This is a design run for a nanobody (a single-domain antibody) aimed at the Piso0_001636 protein from the yeast Pichia sorbitophila; the target sequence used may be one domain of it.

Target: MQESNRFSGKLSKEQVMQNLTDYNAWSSVEEHEACIQGKPTVILTGIPPKKLVGSDQEKQLEWVVPLDIARGELDVGEINCWFSEIERISGHRPGRITLGTQNDDSTIVYYFVHDGIVKPQRN

Starting nanobody: QVQLQESGGGLVQAGGSLRLSCAVSGITFSNYNFYWYRQAPGKQRELVAIILPAGIKFYADSAKGRFTISRDNTKNTVYLQMDNLKPEDTAVYYCNAYNNYGDYWGQGTQVTVSS

The two are predicted to dock like this:
């Protein structure tokens, strides 16, 4: 199929935005310019139609990082940069982010990633 | 009861290898992200490696090329293979399981690397 020639993961941000709005019914999906390890990039925000976690607030804003996982091994330092950039943009360092991961087949899978720099949380 | 039990730590000479294990019970293992952290005396705890349910892996710069995180869904166990160990790798290593409904920690296992 020639759809692979348009490289459906070509701009992971656009695919994640469409998936959030059109397929998952998120509202207020917005782009934010960021710089991660010296590279310009985009981080997204949006409001899920239902709480992602039972302890969340209603209409809680979620930070979503688009990520093309086909590029191989990933760097923990990049994760810290995502949290730092979100703190710069929003004024608050969130306790978690959502990764919007895309591989070569344009499937998008979402994972929570918690902030790994803070003290460990214990129940 | 959720339990994460680390093992495989110990004393090893520089250049040596250890394999840490984190045996997990009381959760649906395949649904969780797993993390290895370490904490040296007097230092903040630092993230070493992450493995997500789909097998996506993240490594700290200090671990790249030397450490390998893996998971075995049939044994409900996460591993950290540590090769070419250095004295600066000396720390207590902690396993963490995290998803949208749970954040669970093990008690840690000591790794000591002698020069």

Residues are numbered sequentially along each chain as shown, so the nanobody numbers don't follow an antibody numbering scheme. Structures and outcomes here are all computed: each shift in binding is a prediction, and no experiment has checked it.

The site on the target mixes greasy and charged surface. Strand residues I69, T101, Y111 and F112 sit near V76, I79 and W82 from helices, while loops bring V53, L74 and D75. R96, H114 and K119 add polar and charged groups.

In the starting model, the nanobody's CDR2 covers much of this surface. F58 rests against L74, I79 and W82; I56 sits against I69, T101 and Y111; and L52, P53 and A54 all touch Y111. The backbones of K57 and Y59 hydrogen-bond with the target's backbone at L74 and V76. From CDR1, N33 hydrogen-bonds to the backbone of F112, and Y35 lies against H114. CDR3 adds Y98 against H114 and N100 against V53 and F112. Just outside the loops, K64 forms a salt bridge with D75.

What happens if Y35, the CDR1 tyrosine beside H114, becomes glycine? With Y35G, the modelled interaction gets much weaker, so the starting design remains the current lead. Y35 packs against H114 on the target, whereas the model gives no reliable placement for G35. Glycine has no side chain, so the likely reason is that nothing is left to cover the histidine.

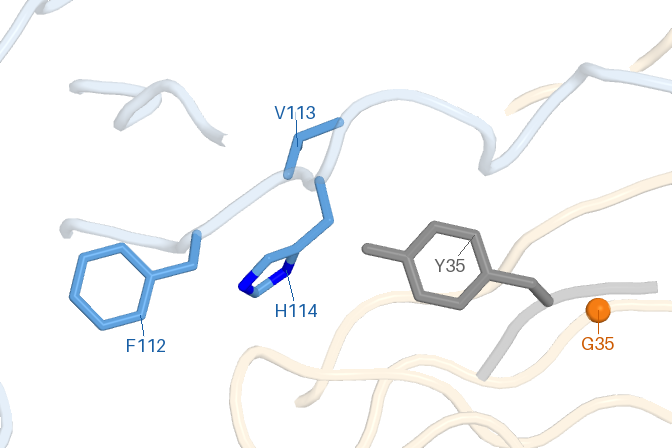
Close-up of Y35G, with the old side chain in gray, the new one in orange and target residues F112, V113 and H114 in blue. These views use one predicted model apiece and draw its polar contacts as dashes; the description keeps to bonds found in a majority of the models.

Can a larger greasy residue do more at A54, in CDR2? The A54I variant leaves the modelled interaction about where it was, and the current lead stays unchanged. Alanine and isoleucine both pack on the target's Y111. Elsewhere in the variant, binder residue Y35 picks up a hydrogen bond to the backbone of H114, and Y98 now touches F112. Even with those additions, the predicted result is level, which suggests that extra bulk at this position adds little.

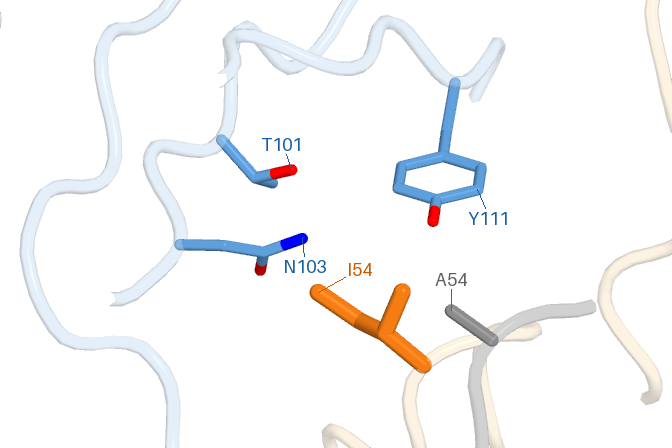
Close-up of A54I, with target residues T101, N103 and Y111.

How much depends on N33, a polar CDR1 residue facing the target's F112? Replacing it in the N33I variant makes the modelled interaction weaker, and the edit is not carried forward. The N33 side chain hydrogen-bonds to the backbone of F112. Isoleucine's side chain cannot form a hydrogen bond, which probably accounts for at least part of the drop. The model is also unsure where I33 sits, so any new contacts it makes can't be read with confidence.

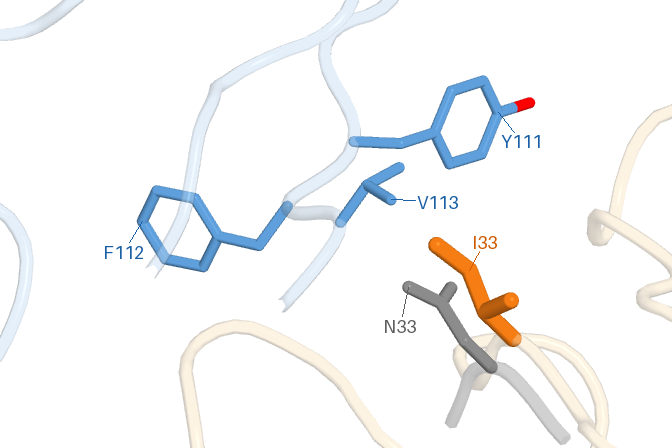
Close-up of N33I, with target residues Y111, F112 and V113.

Would an aromatic ring suit position 56, in the middle of CDR2? I56Y gives a weaker modelled interaction, and the current lead keeps its isoleucine. That isoleucine packs against I69, T101 and Y111 on the target. Tyrosine is larger and carries a polar hydroxyl, and the model finds no dependable position for it. A plausible reading is that this mostly greasy spot has little room for the bigger side chain.

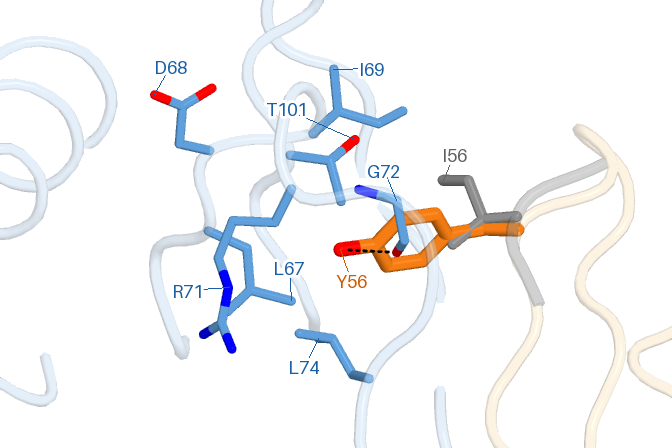
Close-up of I56Y, with target residues L67, D68, I69, R71, G72, L74 and T101.

What if F58, the CDR2 phenylalanine set against L74, I79 and W82, becomes a flexible methionine? For F58M, the modelled interaction gets much weaker, and the edit is dropped. Methionine is also greasy, but it has no aromatic ring, and its placement in the model is uncertain. Losing the ring is the likeliest cause, since the greasy character is largely kept.

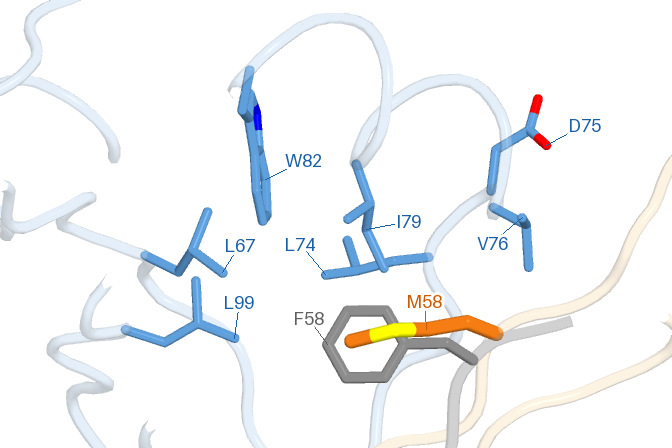
Close-up of F58M, with target residues L67, L74, D75, V76, I79, W82 and L99.

Does Y104, near the end of CDR3, matter if it has no lasting contact with the target? In the Y104S variant, the modelled interaction gets stronger, and S104 becomes part of the new current lead. The contacts don't show why: neither the large aromatic tyrosine nor the small polar serine holds a steady contact with the target. The gain is best taken as a prediction without a visible cause.

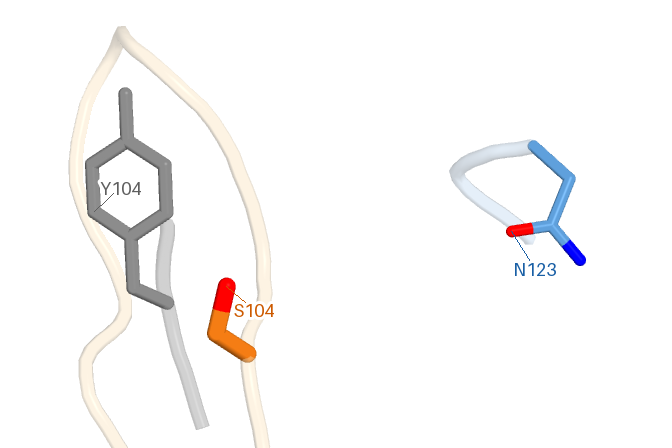
Close-up of Y104S, with target residue N123.

Is any greasy side chain of the right size good enough at position 56? I56L tests a residue with the same number of atoms as isoleucine, and the modelled interaction gets weaker. The current lead is kept. In this comparison I56 packs on the target's I69 and Y111, while L56 keeps only I69. Size and greasiness barely change here, so the difference may lie in shape, with isoleucine's branch closer to the backbone fitting better beside Y111.

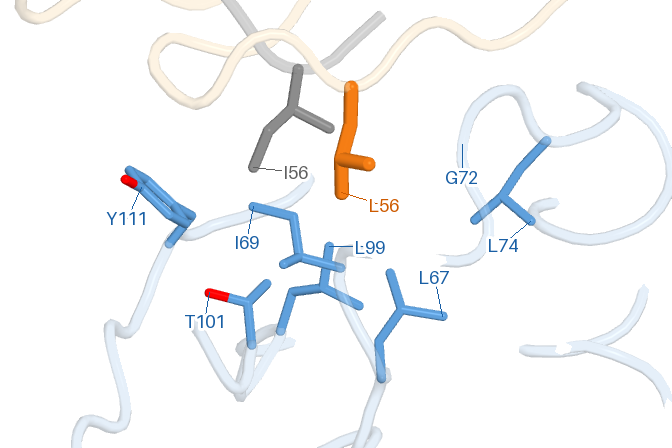
Close-up of I56L, with target residues L67, I69, G72, L74, L99, T101 and Y111.

Does the side chain of Y59 matter when its backbone already pairs with the target? With Y59Q, the modelled interaction is essentially unchanged, and the current lead stands. The backbone hydrogen bonds to L74 and V76 survive, as they can when only the side chain is swapped. Other contacts move: binder residue K64 loses its packing and salt bridge with D75, while N100 gains hydrogen bonds to R96 and H114. These losses and gains may offset each other.

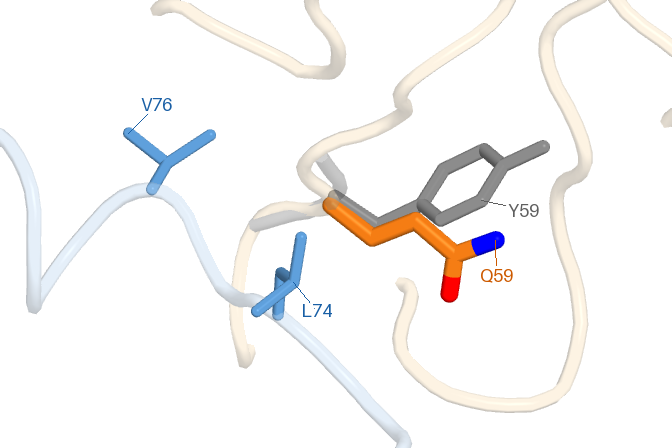
Close-up of Y59Q, with target residues L74 and V76.

Can leucine stand in for F58? F58L leaves the modelled interaction much weaker, and the phenylalanine stays in the current lead. F58 reaches L74, D75, V76, I79 and W82 on the target, a broad set of neighbors for one side chain. Leucine is greasy but smaller and not aromatic, and the model can't place it reliably. It probably covers too little of this surface.

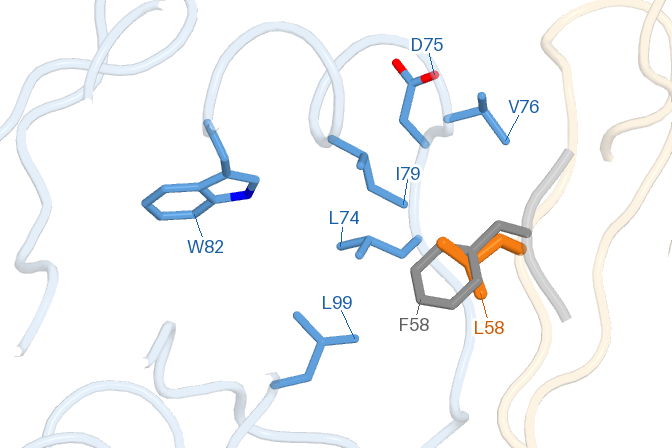
Close-up of F58L, with target residues L74, D75, V76, I79, W82 and L99.

What does D103, a charged CDR3 residue near the target's K119, contribute? Changing it to tyrosine in D103Y makes the modelled interaction weaker, and the edit goes no further. D103 forms a salt bridge with K119, while Y103 has only marginal contact with that lysine. Binder residue Y35 does gain packing on H114, but this doesn't make up the difference. The simplest inference is that the negative charge opposite a positive lysine is worth keeping.

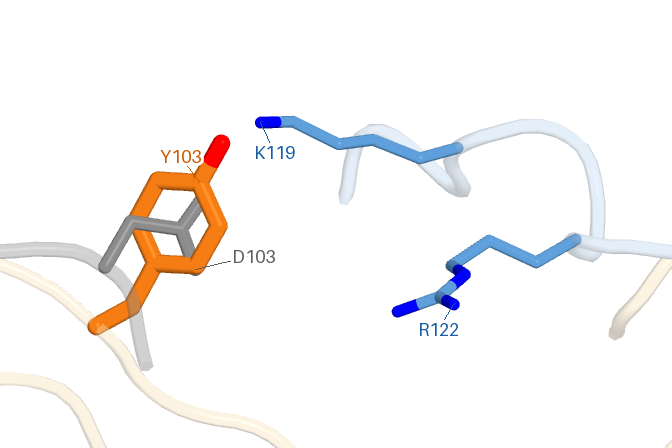
Close-up of D103Y, with target residues K119 and R122.

Is L52, a CDR2 leucine touching Y111 and V113, as particular about shape as its neighbor I56? For L52I, the modelled interaction stays about the same, and the current lead is retained. I52 still packs on Y111 but no longer on V113, and I56 loses its contact with I69. Against that, N100 gains hydrogen bonds to R96 and H114. The swap between two greasy residues of equal size appears to be tolerated, though the shifts elsewhere blur the picture.

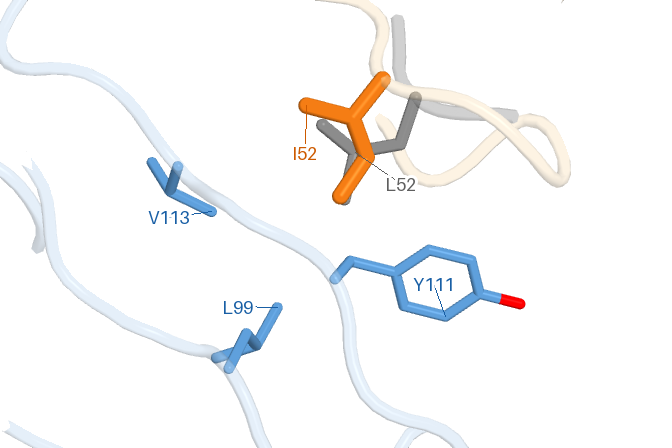
Close-up of L52I, with target residues L99, Y111 and V113.

Could a smaller polar residue replace Y35? In the Y35N variant, the modelled interaction gets much weaker, and the edit is left out of the current lead. Here the Y35 side chain makes a hydrogen bond to the backbone of H114. Asparagine can also form hydrogen bonds, but it is shorter and has no aromatic ring, and the model doesn't settle on a position for it. Polarity alone therefore seems insufficient at this position.

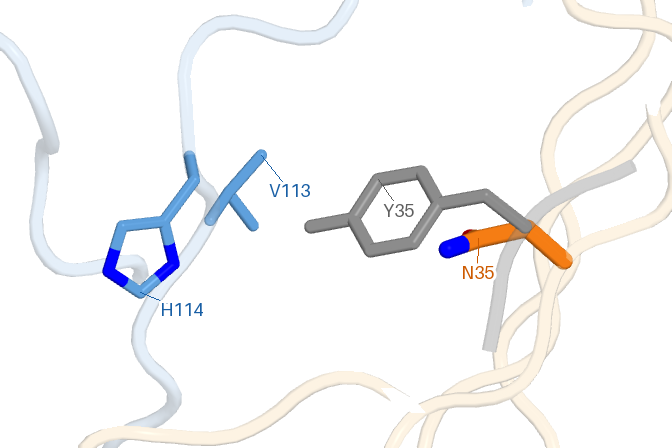
Close-up of Y35N, with target residues V113 and H114.

What does a larger aromatic residue do at position 98, in CDR3? The Y98W variant has a stronger modelled interaction, so W98 joins S104 in the current lead. Y98 packs on H114 and K119; W98 keeps H114 and exchanges K119 for F112. Nearby, N100 gains packing and a hydrogen bond with R96, and Y101 now touches V53. Tryptophan's wide, greasy ring probably suits the aromatic surface of F112 and H114, though the added contacts around it may contribute as well.

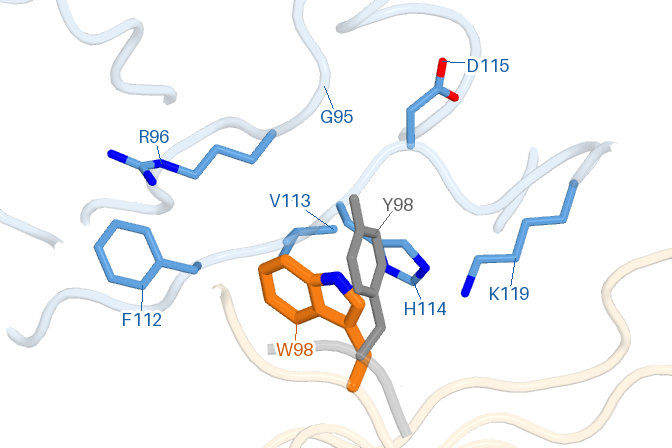
Close-up of Y98W, with target residues G95, R96, F112, V113, H114, D115 and K119.

Does the CDR3 tyrosine Y101 earn its place through its contact with V53? Y101M produces no real change in the modelled interaction, and the current lead keeps its tyrosine. Y101 packs on the target's V53, while M101 has no lasting contact with the target. Since the predicted result holds level without it, this contact probably contributes little by itself.

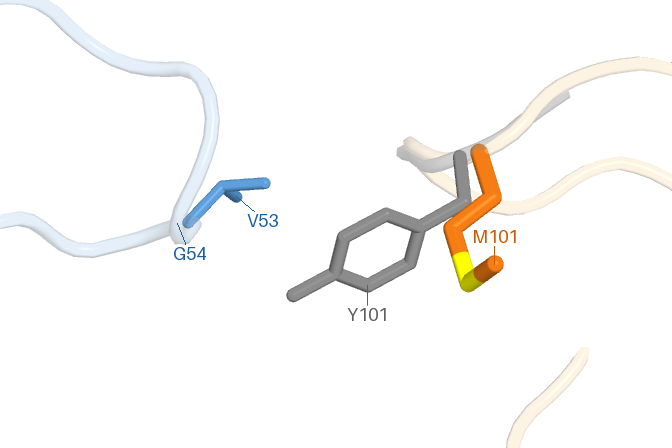
Close-up of Y101M, with target residues V53 and G54.

If position 58 calls for an aromatic ring, would a bigger one work? F58W makes the modelled interaction much weaker, and F58 stays. Phenylalanine packs across L74, D75, V76, I79 and W82. Tryptophan keeps the aromatic character but is bulkier, and the model gives it no trustworthy position. A likely explanation is that it is too large for the space phenylalanine fills.

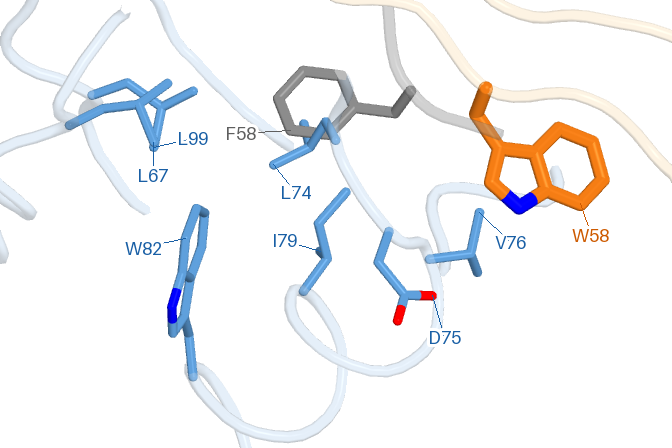
Close-up of F58W, with target residues L67, L74, D75, V76, I79, W82 and L99.

Can a new contact be made from N96, a CDR3 residue that doesn't steadily touch the target? N96Y does create one, yet the modelled interaction stays roughly level, and the edit is not kept. Y96 packs on H114, a histidine already covered by other binder residues, including W98. That overlap may be why another aromatic neighbor brings no predicted benefit.

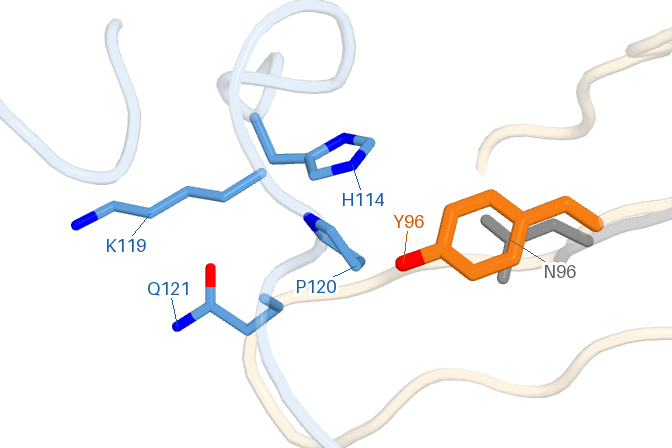
Close-up of N96Y, with target residues H114, K119, P120 and Q121.

How much of Y35's role comes from its hydroxyl group? The Y35F variant removes little else, and the modelled interaction gets much weaker. The current lead is unchanged. Y35 both packs on H114 and hydrogen-bonds to it. Phenylalanine keeps the ring but cannot make that hydrogen bond, and its placement in the model is unclear. The ring alone does not seem to be enough, so the hydroxyl probably matters too.

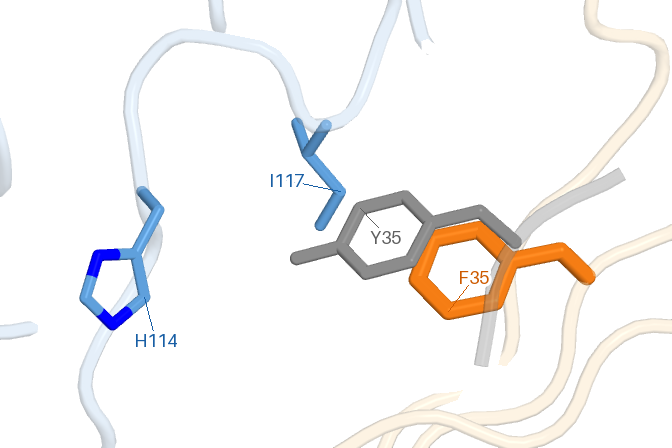
Close-up of Y35F, with target residues H114 and I117.

Would a compact, branched residue fit at position 58? F58I leaves the modelled interaction much weaker, and the edit is rejected. Isoleucine is greasy, like the phenylalanine it replaces, but it is smaller and lacks the ring that lies against L74, D75, V76, I79 and W82. The model offers no firm position for I58. As with the other small greasy residues at this position, the missing aromatic bulk is the likely problem.

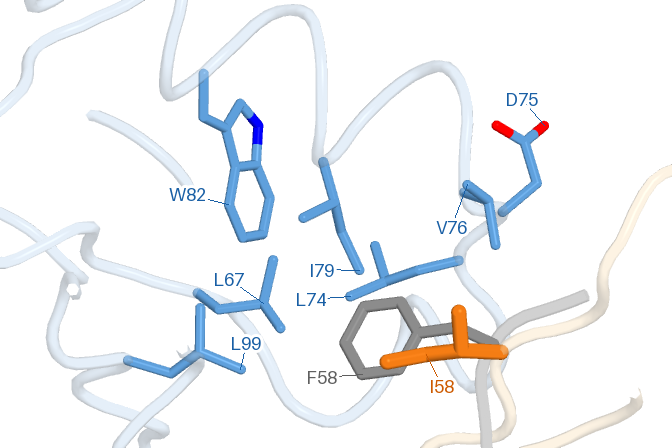
Close-up of F58I, with target residues L67, L74, D75, V76, I79, W82 and L99.

What if N100, a polar CDR3 residue beside V53, R96 and F112, becomes proline? With N100P, the modelled interaction gets stronger, and P100 is added to the current lead. The edit has a visible cost: N100 packs on R96 and hydrogen-bonds to it, and both contacts disappear. P100 still packs on V53 and F112. Proline's nonpolar side chain may suit these two greasy neighbors better than asparagine's polar one, by enough to outweigh the lost hydrogen bond.

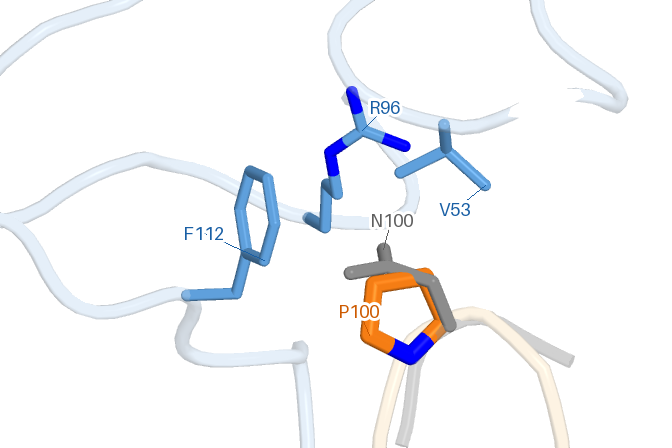
Close-up of N100P, with target residues V53, R96 and F112.

That variant is the best design of the run. It differs from the starting nanobody by Y98W/N100P/Y104S, and its modelled interaction is much stronger than the start's. Confidence in its predicted interface is moderate.

Final nanobody: QVQLQESGGGLVQAGGSLRLSCAVSGITFSNYNFYWYRQAPGKQRELVAIILPAGIKFYADSAKGRFTISRDNTKNTVYLQMDNLKPEDTAVYYCNAWNPYGDSWGQGTQVTVSS

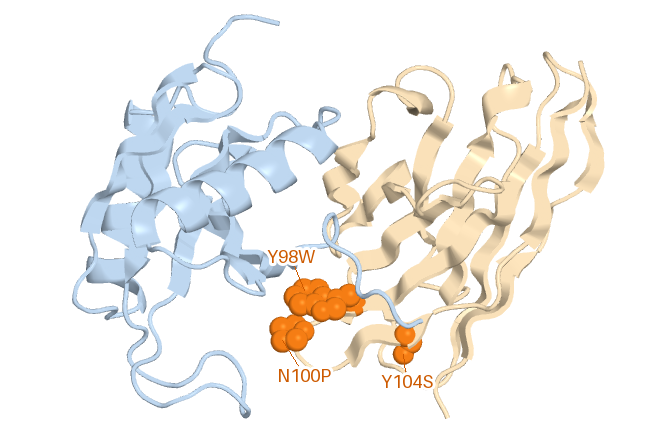
The whole final complex, with the target in pale blue, the binder in pale orange, and the side chains that differ from the start shown as orange spheres.

What does this target want from a binder? The predictions favor, above all, a phenylalanine at position 58. It lies against L74, D75, V76, I79 and W82, and methionine, leucine, isoleucine and tryptophan all do much worse there. Greasy character is not enough, and neither is an aromatic ring of any size.

Position 35 is just as demanding. Tyrosine offers H114 both a ring and a hydroxyl, and the predictions turn sharply against glycine, asparagine and phenylalanine, each of which lacks at least one of the two. Position 33 favors asparagine, whose side chain hydrogen-bonds to the backbone of F112; the one greasy replacement tried there is weaker. Position 56 favors isoleucine next to I69, T101 and Y111, since both a larger aromatic residue and a differently shaped greasy one are predicted to weaken the interaction.

In CDR3, the predictions favor a broad aromatic residue at 98, where tryptophan meets R96, F112, V113 and H114 in the final model. They also favor a compact nonpolar residue at 100, where proline sits against V53 and F112. An acidic residue at 103 looks worth keeping near K119. Serine at 104 is favored too, but with no contact to explain it, it is a weak basis for a general rule.

Other positions are more forgiving. Isoleucine at 52 or 54, glutamine at 59, methionine at 101 and tyrosine at 96 all leave the prediction about level. Contact counts alone can therefore mislead: Y96 gains a contact without a predicted benefit, while P100 loses a hydrogen bond and still comes out ahead.

For a new design against this site, the predictions favor keeping F58, Y35, N33 and I56, and using CDR3 to cover F112 and H114 with aromatic and nonpolar surface. They advise against trimming or enlarging the side chain at 58, removing the hydroxyl at 35, or giving up the negative charge near K119.